The starting design is a nanobody that sits against its target, a PTS EIIB type-2 domain-containing protein from Candidatus Cryosericum terrychapinii, using both its framework and its CDR loops. All structures and effects on binding described here come from computational prediction, and none has been measured.

Target sequence: MGHQYLIYVACGNAAASASLVGSRLSELLKAEKIETRVETMRVVEVAGHVATKRPALVVITAGSVFSREGLPGDLPVMSGLPLMTMVGVGDFIKKVKEALHLGA

Starting nanobody: QVQLVESGGGLVQAGGSLRLSCAASESISSFDIVGWFRQAPGPEREFVATINTKGGGIYYRNSVKGRFTISRDNAKNTVYLQMNNMKPEDTAVYYCAAIRIIDPAKGEAEDYWGQGTQVTVSS

Residues are numbered sequentially along each chain, not by an antibody scheme. The binder's framework residues F37, F47 and W113 lie along a target helix that includes A16, S19, L20, S23 and R24. CDR2 reaches the target's R24 and its M84 to M86 stretch, while CDR3 meets the start of the helix and a loop carrying G63 and S64. Each candidate mutates the template, meaning the best design so far.

## Candidate 1: T50E and E108D

The binder's T50, in CDR2, hydrogen-bonds to the target's R24, and E108, in CDR3, to the target's S64. Together, the mutations sharply weaken predicted affinity.

E50 forms a salt bridge with R24, and D108 adds hydrogen bonds to the target's G63 and S64 backbone. Elsewhere, the binder's E44 loses its bond to target T40, and N52 its bond to target M84. Attractive local contacts may come at the expense of the wider fit, though neither mutation can be blamed alone.

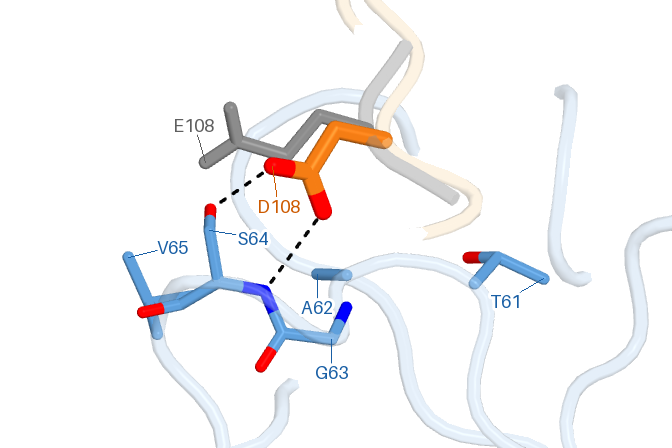
E108D beside the target's A62, G63 and S64, with the old side chain in gray, the new one in orange and target residues in blue. Throughout, dashed lines are the polar contacts of just the one model drawn; the discussion ignores those that don't recur across predictions.

## Candidate 2: Y59R and D111Y

Y59, in CDR2, rests against the target's R24 and M86. D111, in CDR3, touches the target's A14 and A16 and hydrogen-bonds to the backbone of A15 and A16. This binder is predicted to grip far less firmly than the template.

It has no reliable modelled position on the target. Arginine could repel R24, and tyrosine removes the carboxylate that bonded to the backbone, so either might be responsible.

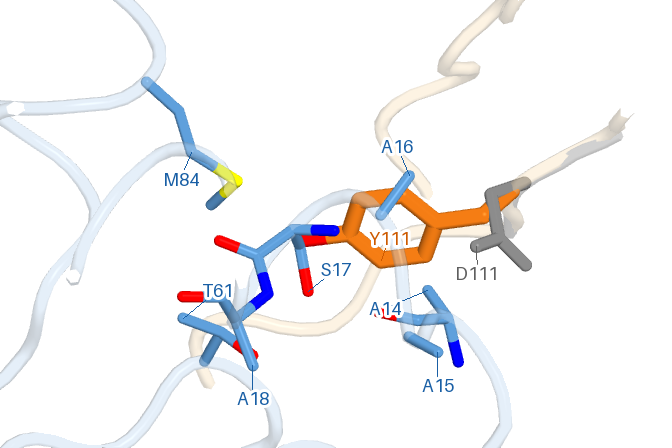
D111Y, laid onto the template's pose, near the target's A14 to S17.

## Candidate 3: Y59L

Leucine replaces the aromatic ring that lies against the target's R24 and M86. With Y59L in place, predicted binding falls steeply.

L59 still touches both residues, although the binder's E44 loses its hydrogen bond to target T40. The contacts do not really explain so large a drop.

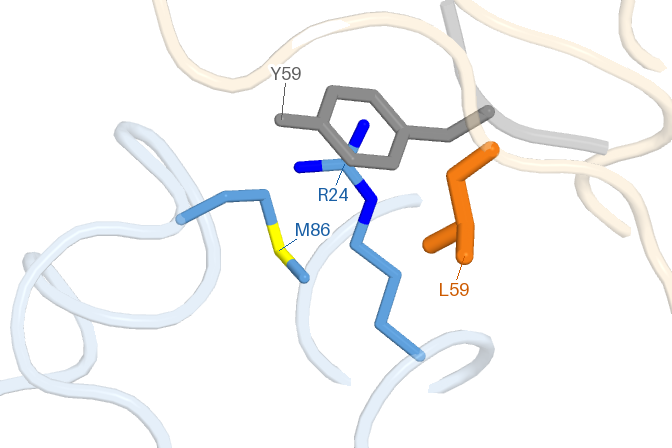
Y59L with the target's R24 and M86.

## Candidate 4: D111K

This mutation reverses the charge of the residue bonded to the target's A15 and A16 backbone. D111K is predicted to reduce affinity greatly.

The complex can no longer be modelled with confidence. A15 and A16 begin a helix, where exposed backbone NH groups and a partial positive charge welcome a carboxylate. Aspartate probably caps that helix end, which lysine cannot do.

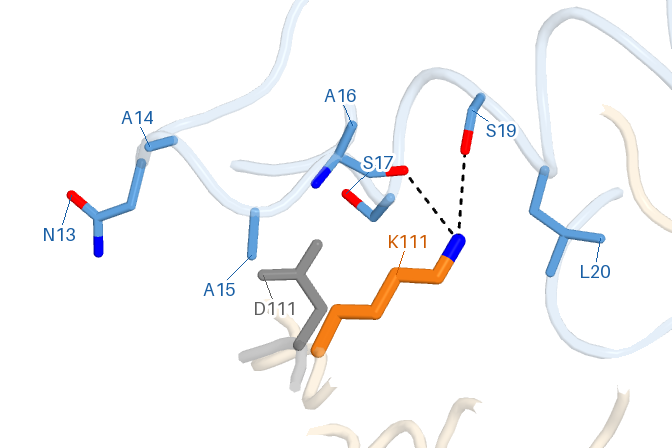
D111K near the target's A14, A15 and A16.

## Candidate 5: D111I

Here the aspartate facing the target's A14 to A16 becomes a branched hydrophobic residue. The model indicates that D111I strongly disfavors complex formation.

No dependable binding arrangement emerges. A run of alanines may look like a hydrophobic site, but the important partner seems to be their backbone, and isoleucine's side chain cannot accept hydrogen bonds.

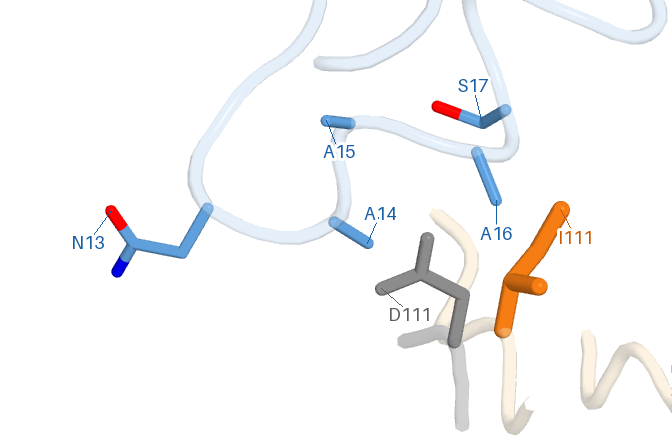
D111I beside the target's N13 to S17.

## Candidate 6: Y59L and D111L

Leucines replace both Y59, next to the target's R24 and M86, and D111, at the start of the target helix. The binder is expected to bind much worse.

Its placement is again uncertain. Y59L is already costly alone, and leucine at 111, despite roughly matching aspartate's shape, has no polar atoms in its side chain.

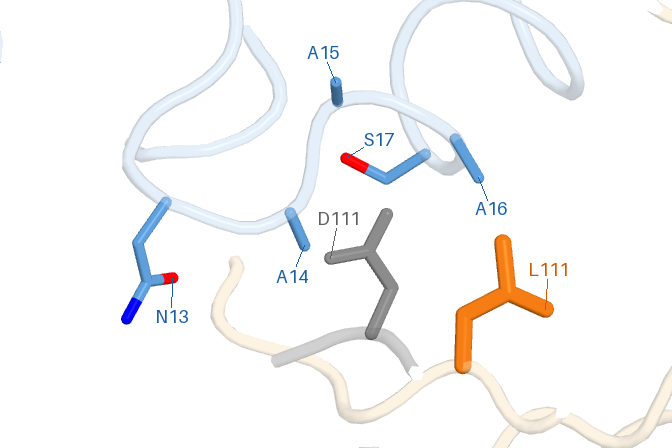
D111L near the target's A14, A15 and A16.

## Candidate 7: E108T and E110V

In CDR3, E108 hydrogen-bonds to the target's S64, while E110 only grazes its A14. The pair weakens predicted affinity.

V110 stays peripheral, and T108 gives up the S64 bond for a faint contact with target A62. The binder's K106 also loses its backbone bond to target G63 and its contact with S64. A looser hold on this loop is the likely cost.

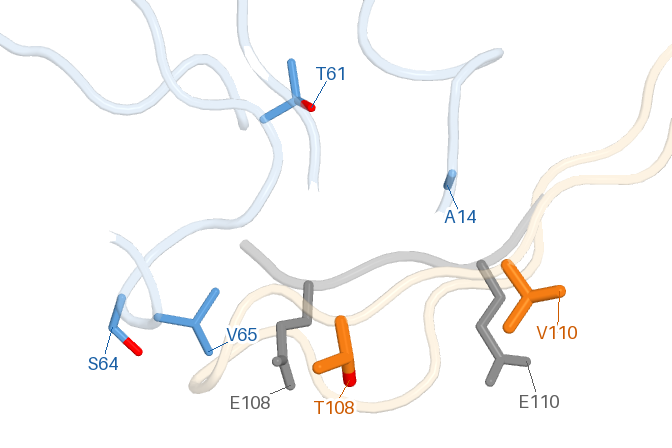
E108T and E110V with the target's A14, T61 and S64.

## Candidate 8: D111R

Arginine takes the place of the aspartate bonded to the target's A15 and A16. The resulting binder has a far weaker predicted grip.

The model cannot settle on a placement. Arginine is rich in hydrogen-bond donors, but this helix end appears to need an acceptor.

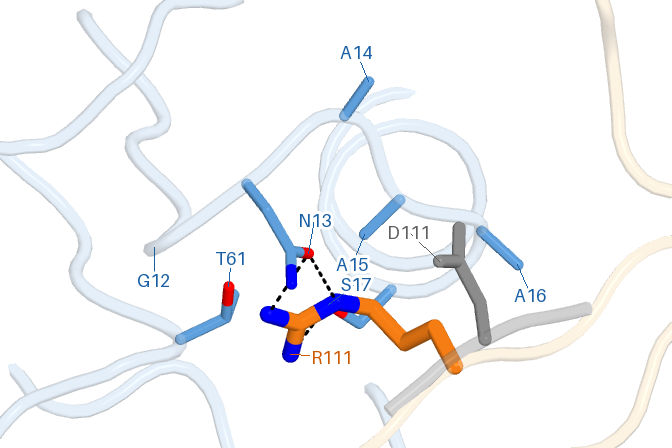
D111R near the target's N13 to S17.

## Candidate 9: D111E

This mutation keeps the negative charge facing the target's A15 and A16 backbone and adds one methylene. With D111E in place, computed binding drops a long way.

E111 loses the backbone bonds and merely brushes the target's A14, S17 and A62. The binder's I33, I99 and K106 also lose contacts, with target L20, A16 and S64 respectively. Charge alone seems insufficient: the carboxylate probably has to sit at aspartate's shorter reach.

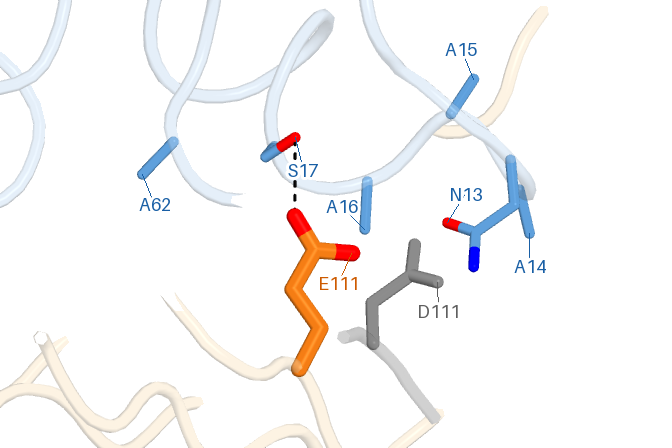
D111E with the target's A14 to S17 and A62.

## Candidate 10: G55N and E108D

G55, in CDR2, has no steady contact with the target, and E108 hydrogen-bonds to the target's S64. The pair is predicted to enhance affinity, and this candidate becomes the template.

N55 only skims target V87. D108 keeps the S64 bond, nestles against the target's A62 and S64, and bonds to the backbone of G63 and S64. The binder's I33 loses touch with target L20, and N52 loses its bond to target M84.

The shorter acid plausibly fits the loop better, although it is not tested alone. It makes the same contacts in candidate 1, which casts suspicion on T50E there.

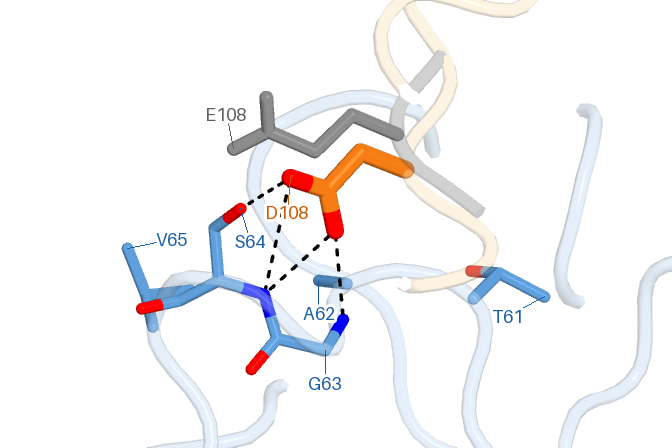
E108D against the target's T61 to V65 loop.

## Candidate 11: K106T

K106, in CDR3, lies against the target's G63 and S64 and shares a backbone-to-backbone hydrogen bond with G63. K106T is predicted to favor complex formation and joins the template.

T106 keeps the same contacts, so they do not explain the gain. A short, branched side chain may steady the backbone better than a flexible lysine.

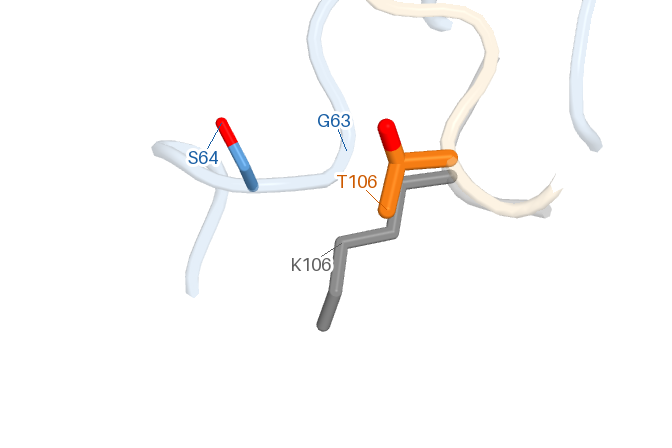
K106T beside the target's G63 and S64.

## Candidate 12: I99L and G107A

Both positions are in CDR3. I99 touches the target's A16, while G107 makes only glancing contact with its T61, A62, S79, L81 and M84. The binder is expected to bind better, and both mutations are carried forward.

L99 reaches target S17 as well as A16, and A107 settles its methyl group against target T61 and L81. Both may fill small gaps, though their contributions cannot be separated.

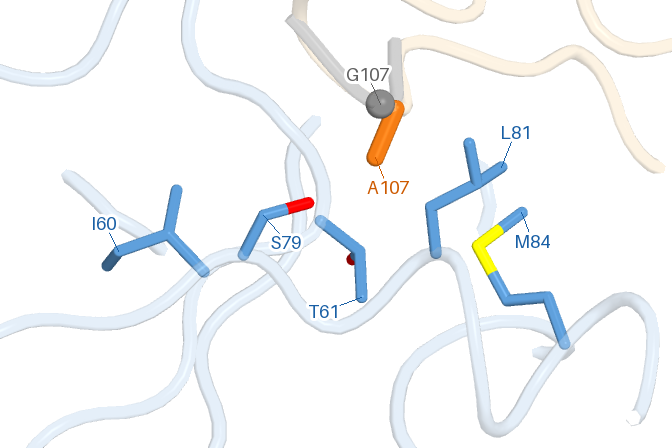
G107A among the target's T61, S79, L81 and M84.

## Candidate 13: T50W and L99N

T50 hydrogen-bonds to the target's R24, and L99 sits against its A16 and S17. These mutations greatly weaken predicted affinity.

W50 trades the hydrogen bond for contact with target L20, M84 and M86, while N99 makes only slight contacts. The binder's F47 comes away from target L20 and S23, and N62 loses its backbone bond to target E27. The bulky ring may wedge the framework off the helix, and asparagine may be too polar for the space leucine filled.

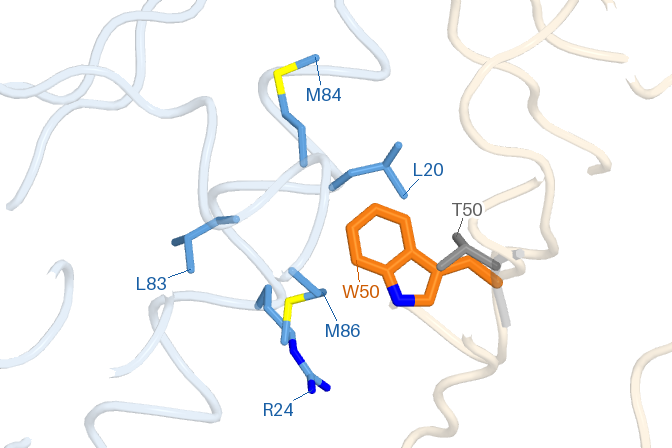
T50W with the target's L20, R24, M84 and M86.

## Candidate 14: L99I and A107L

L99, next to the target's A16 and S17, reverts to isoleucine, and A107, next to its T61 and L81, grows to leucine. This binder is predicted to grip less firmly than the template.

I99 keeps both contacts, and L107 spreads across the target's I60 to G63, S79 and L81. The binder's I101 gains contact with target M84, and T106 gains a backbone bond to S64 while losing its packing against G63. D108, however, loses its A62 contact and G63 bond. The larger residue at 107 may push its neighbors out of position.

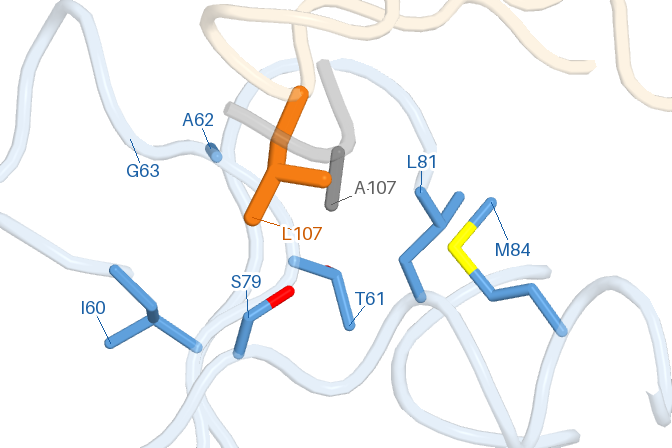
A107L among the target's I60 to G63, S79 and L81.

## Candidate 15: P104F and D111V

P104, in CDR3, just brushes the target's L81, while D111 bonds to its A15 and A16 backbone. With both mutations in place, predicted binding falls sharply.

F104 makes fuller contact with L81, but V111 retains only target A14, and the binder's L99 slips off target A16. Given the earlier results at 111, losing the helix cap is the likelier cause.

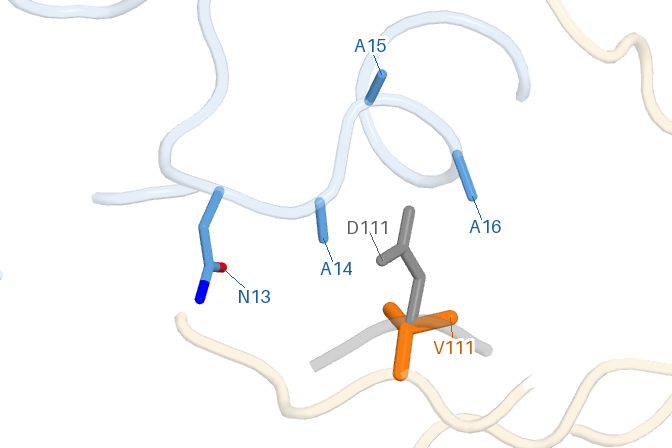
D111V beside the target's N13 to A16.

## Candidate 16: P104V and D108Y

P104 sits at the edge of the target's L81, and D108 hydrogen-bonds to its G63 and S64. The pair is predicted to reduce affinity.

V104 remains as marginal as proline. Y108 touches target A62 but loses the hydrogen bonds, suggesting that a large ring is a poor substitute for a compact acid here.

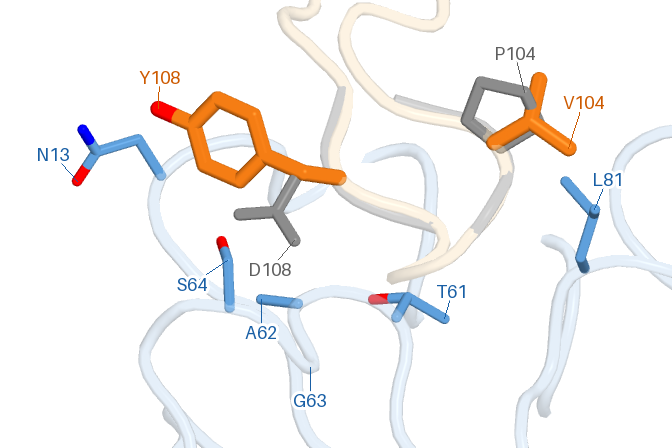
D108Y and P104V with the target's A62, G63, S64 and L81.

## Candidate 17: Y59K and T106V

In the current template, Y59 touches the target's M86, and T106 lies along its G63 and S64, with a backbone bond to G63. The model suggests these mutations disfavor complex formation.

All those contacts persist, leaving the cause unclear. Losing the aromatic ring at 59 fits the Y59L result, but threonine's hydroxyl could matter too.

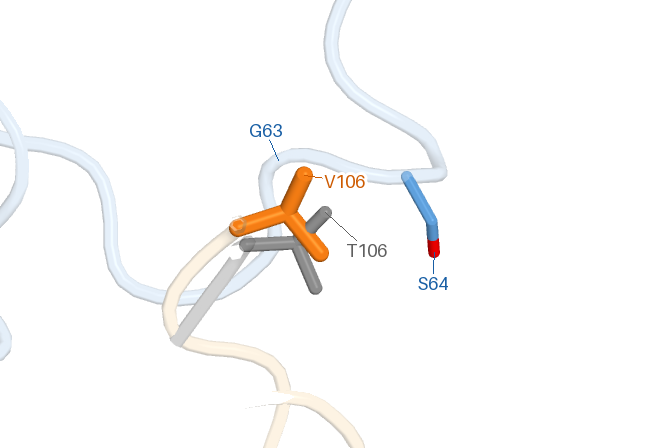
T106V next to the target's G63 and S64.

## Candidate 18: P104F

Phenylalanine replaces the proline that grazes the target's L81, this time alone. The binder is expected to bind about as well as the template, which stays unchanged.

F104 rests on L81, and the binder's I101 picks up target M84, apparently to little benefit. This points to D111V as the source of the loss in candidate 15.

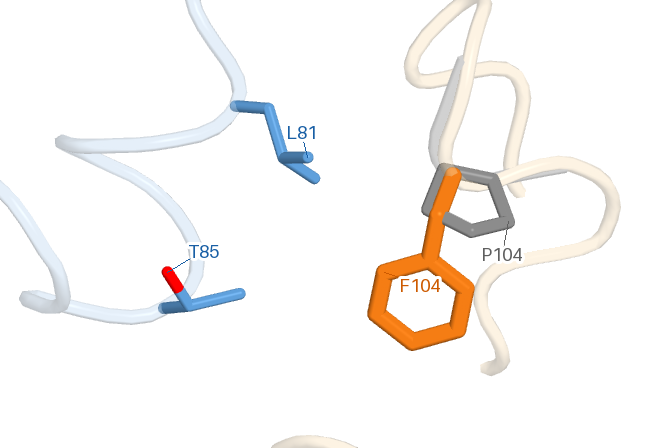
P104F with the target's L81 and T85.

## Candidate 19: D108Q

A longer, neutral amide replaces the aspartate that touches the target's A62 and bonds to its G63 and S64. D108Q weakens predicted affinity.

Q108 keeps a hydrogen bond to S64 but loses the backbone bonds and close packing, much like the original glutamate. This loop seems to prefer a short carboxylate.

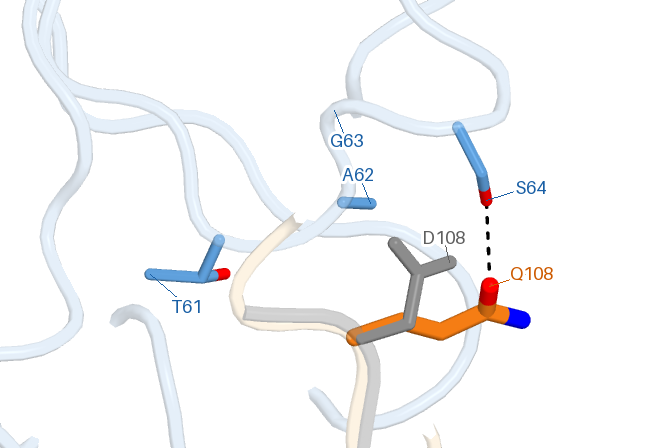
D108Q beside the target's T61 to S64.

## The final design

The best design is candidate 12, carrying G55N, I99L, K106T, G107A and E108D. It is predicted to bind far better than the starting nanobody, and its interface is modelled with confidence.

Final nanobody: QVQLVESGGGLVQAGGSLRLSCAASESISSFDIVGWFRQAPGPEREFVATINTKNGGIYYRNSVKGRFTISRDNAKNTVYLQMNNMKPEDTAVYYCAALRIIDPATADAEDYWGQGTQVTVSS

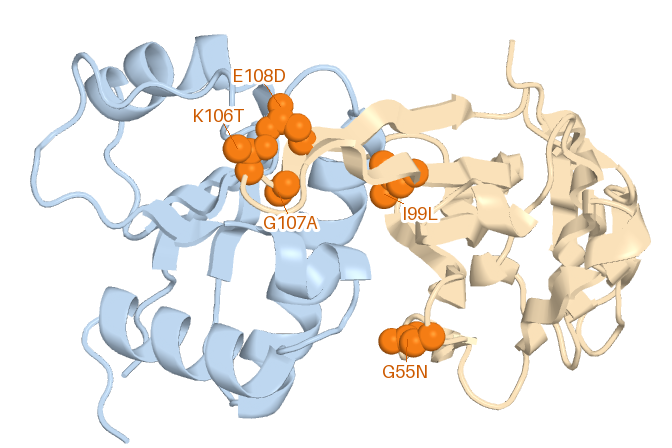
The final complex, with the target in pale blue, the binder in pale orange and the side chains that differ from the start as orange spheres.

## What this target wants

Above all, the predictions favor short acids aimed at the target's backbone. The binder's D111 meets the helix start at A15 and A16, and every replacement tried, even glutamate, comes with a large predicted loss. D108 plays a similar role at the target's G63 and S64, where candidates with glutamine or tyrosine do worse.

Around these anchors, the predictions favor modest side chains: threonine at 106 and, as a pair, leucine at 99 and alanine at 107. They also favor keeping T50 bonded to the target's R24 and an aromatic Y59 against its M86. The binder's F37, F47 and W113 line the target helix, although they were never varied.

The things to avoid are changing D111, removing the ring at 59 and, more tentatively, enlarging 50 or 107. Extra bulk at 104 is tolerated without a predicted gain. New contacts seem to help only when the existing hydrogen bonds to the target's helix start and G63 loop stay in place.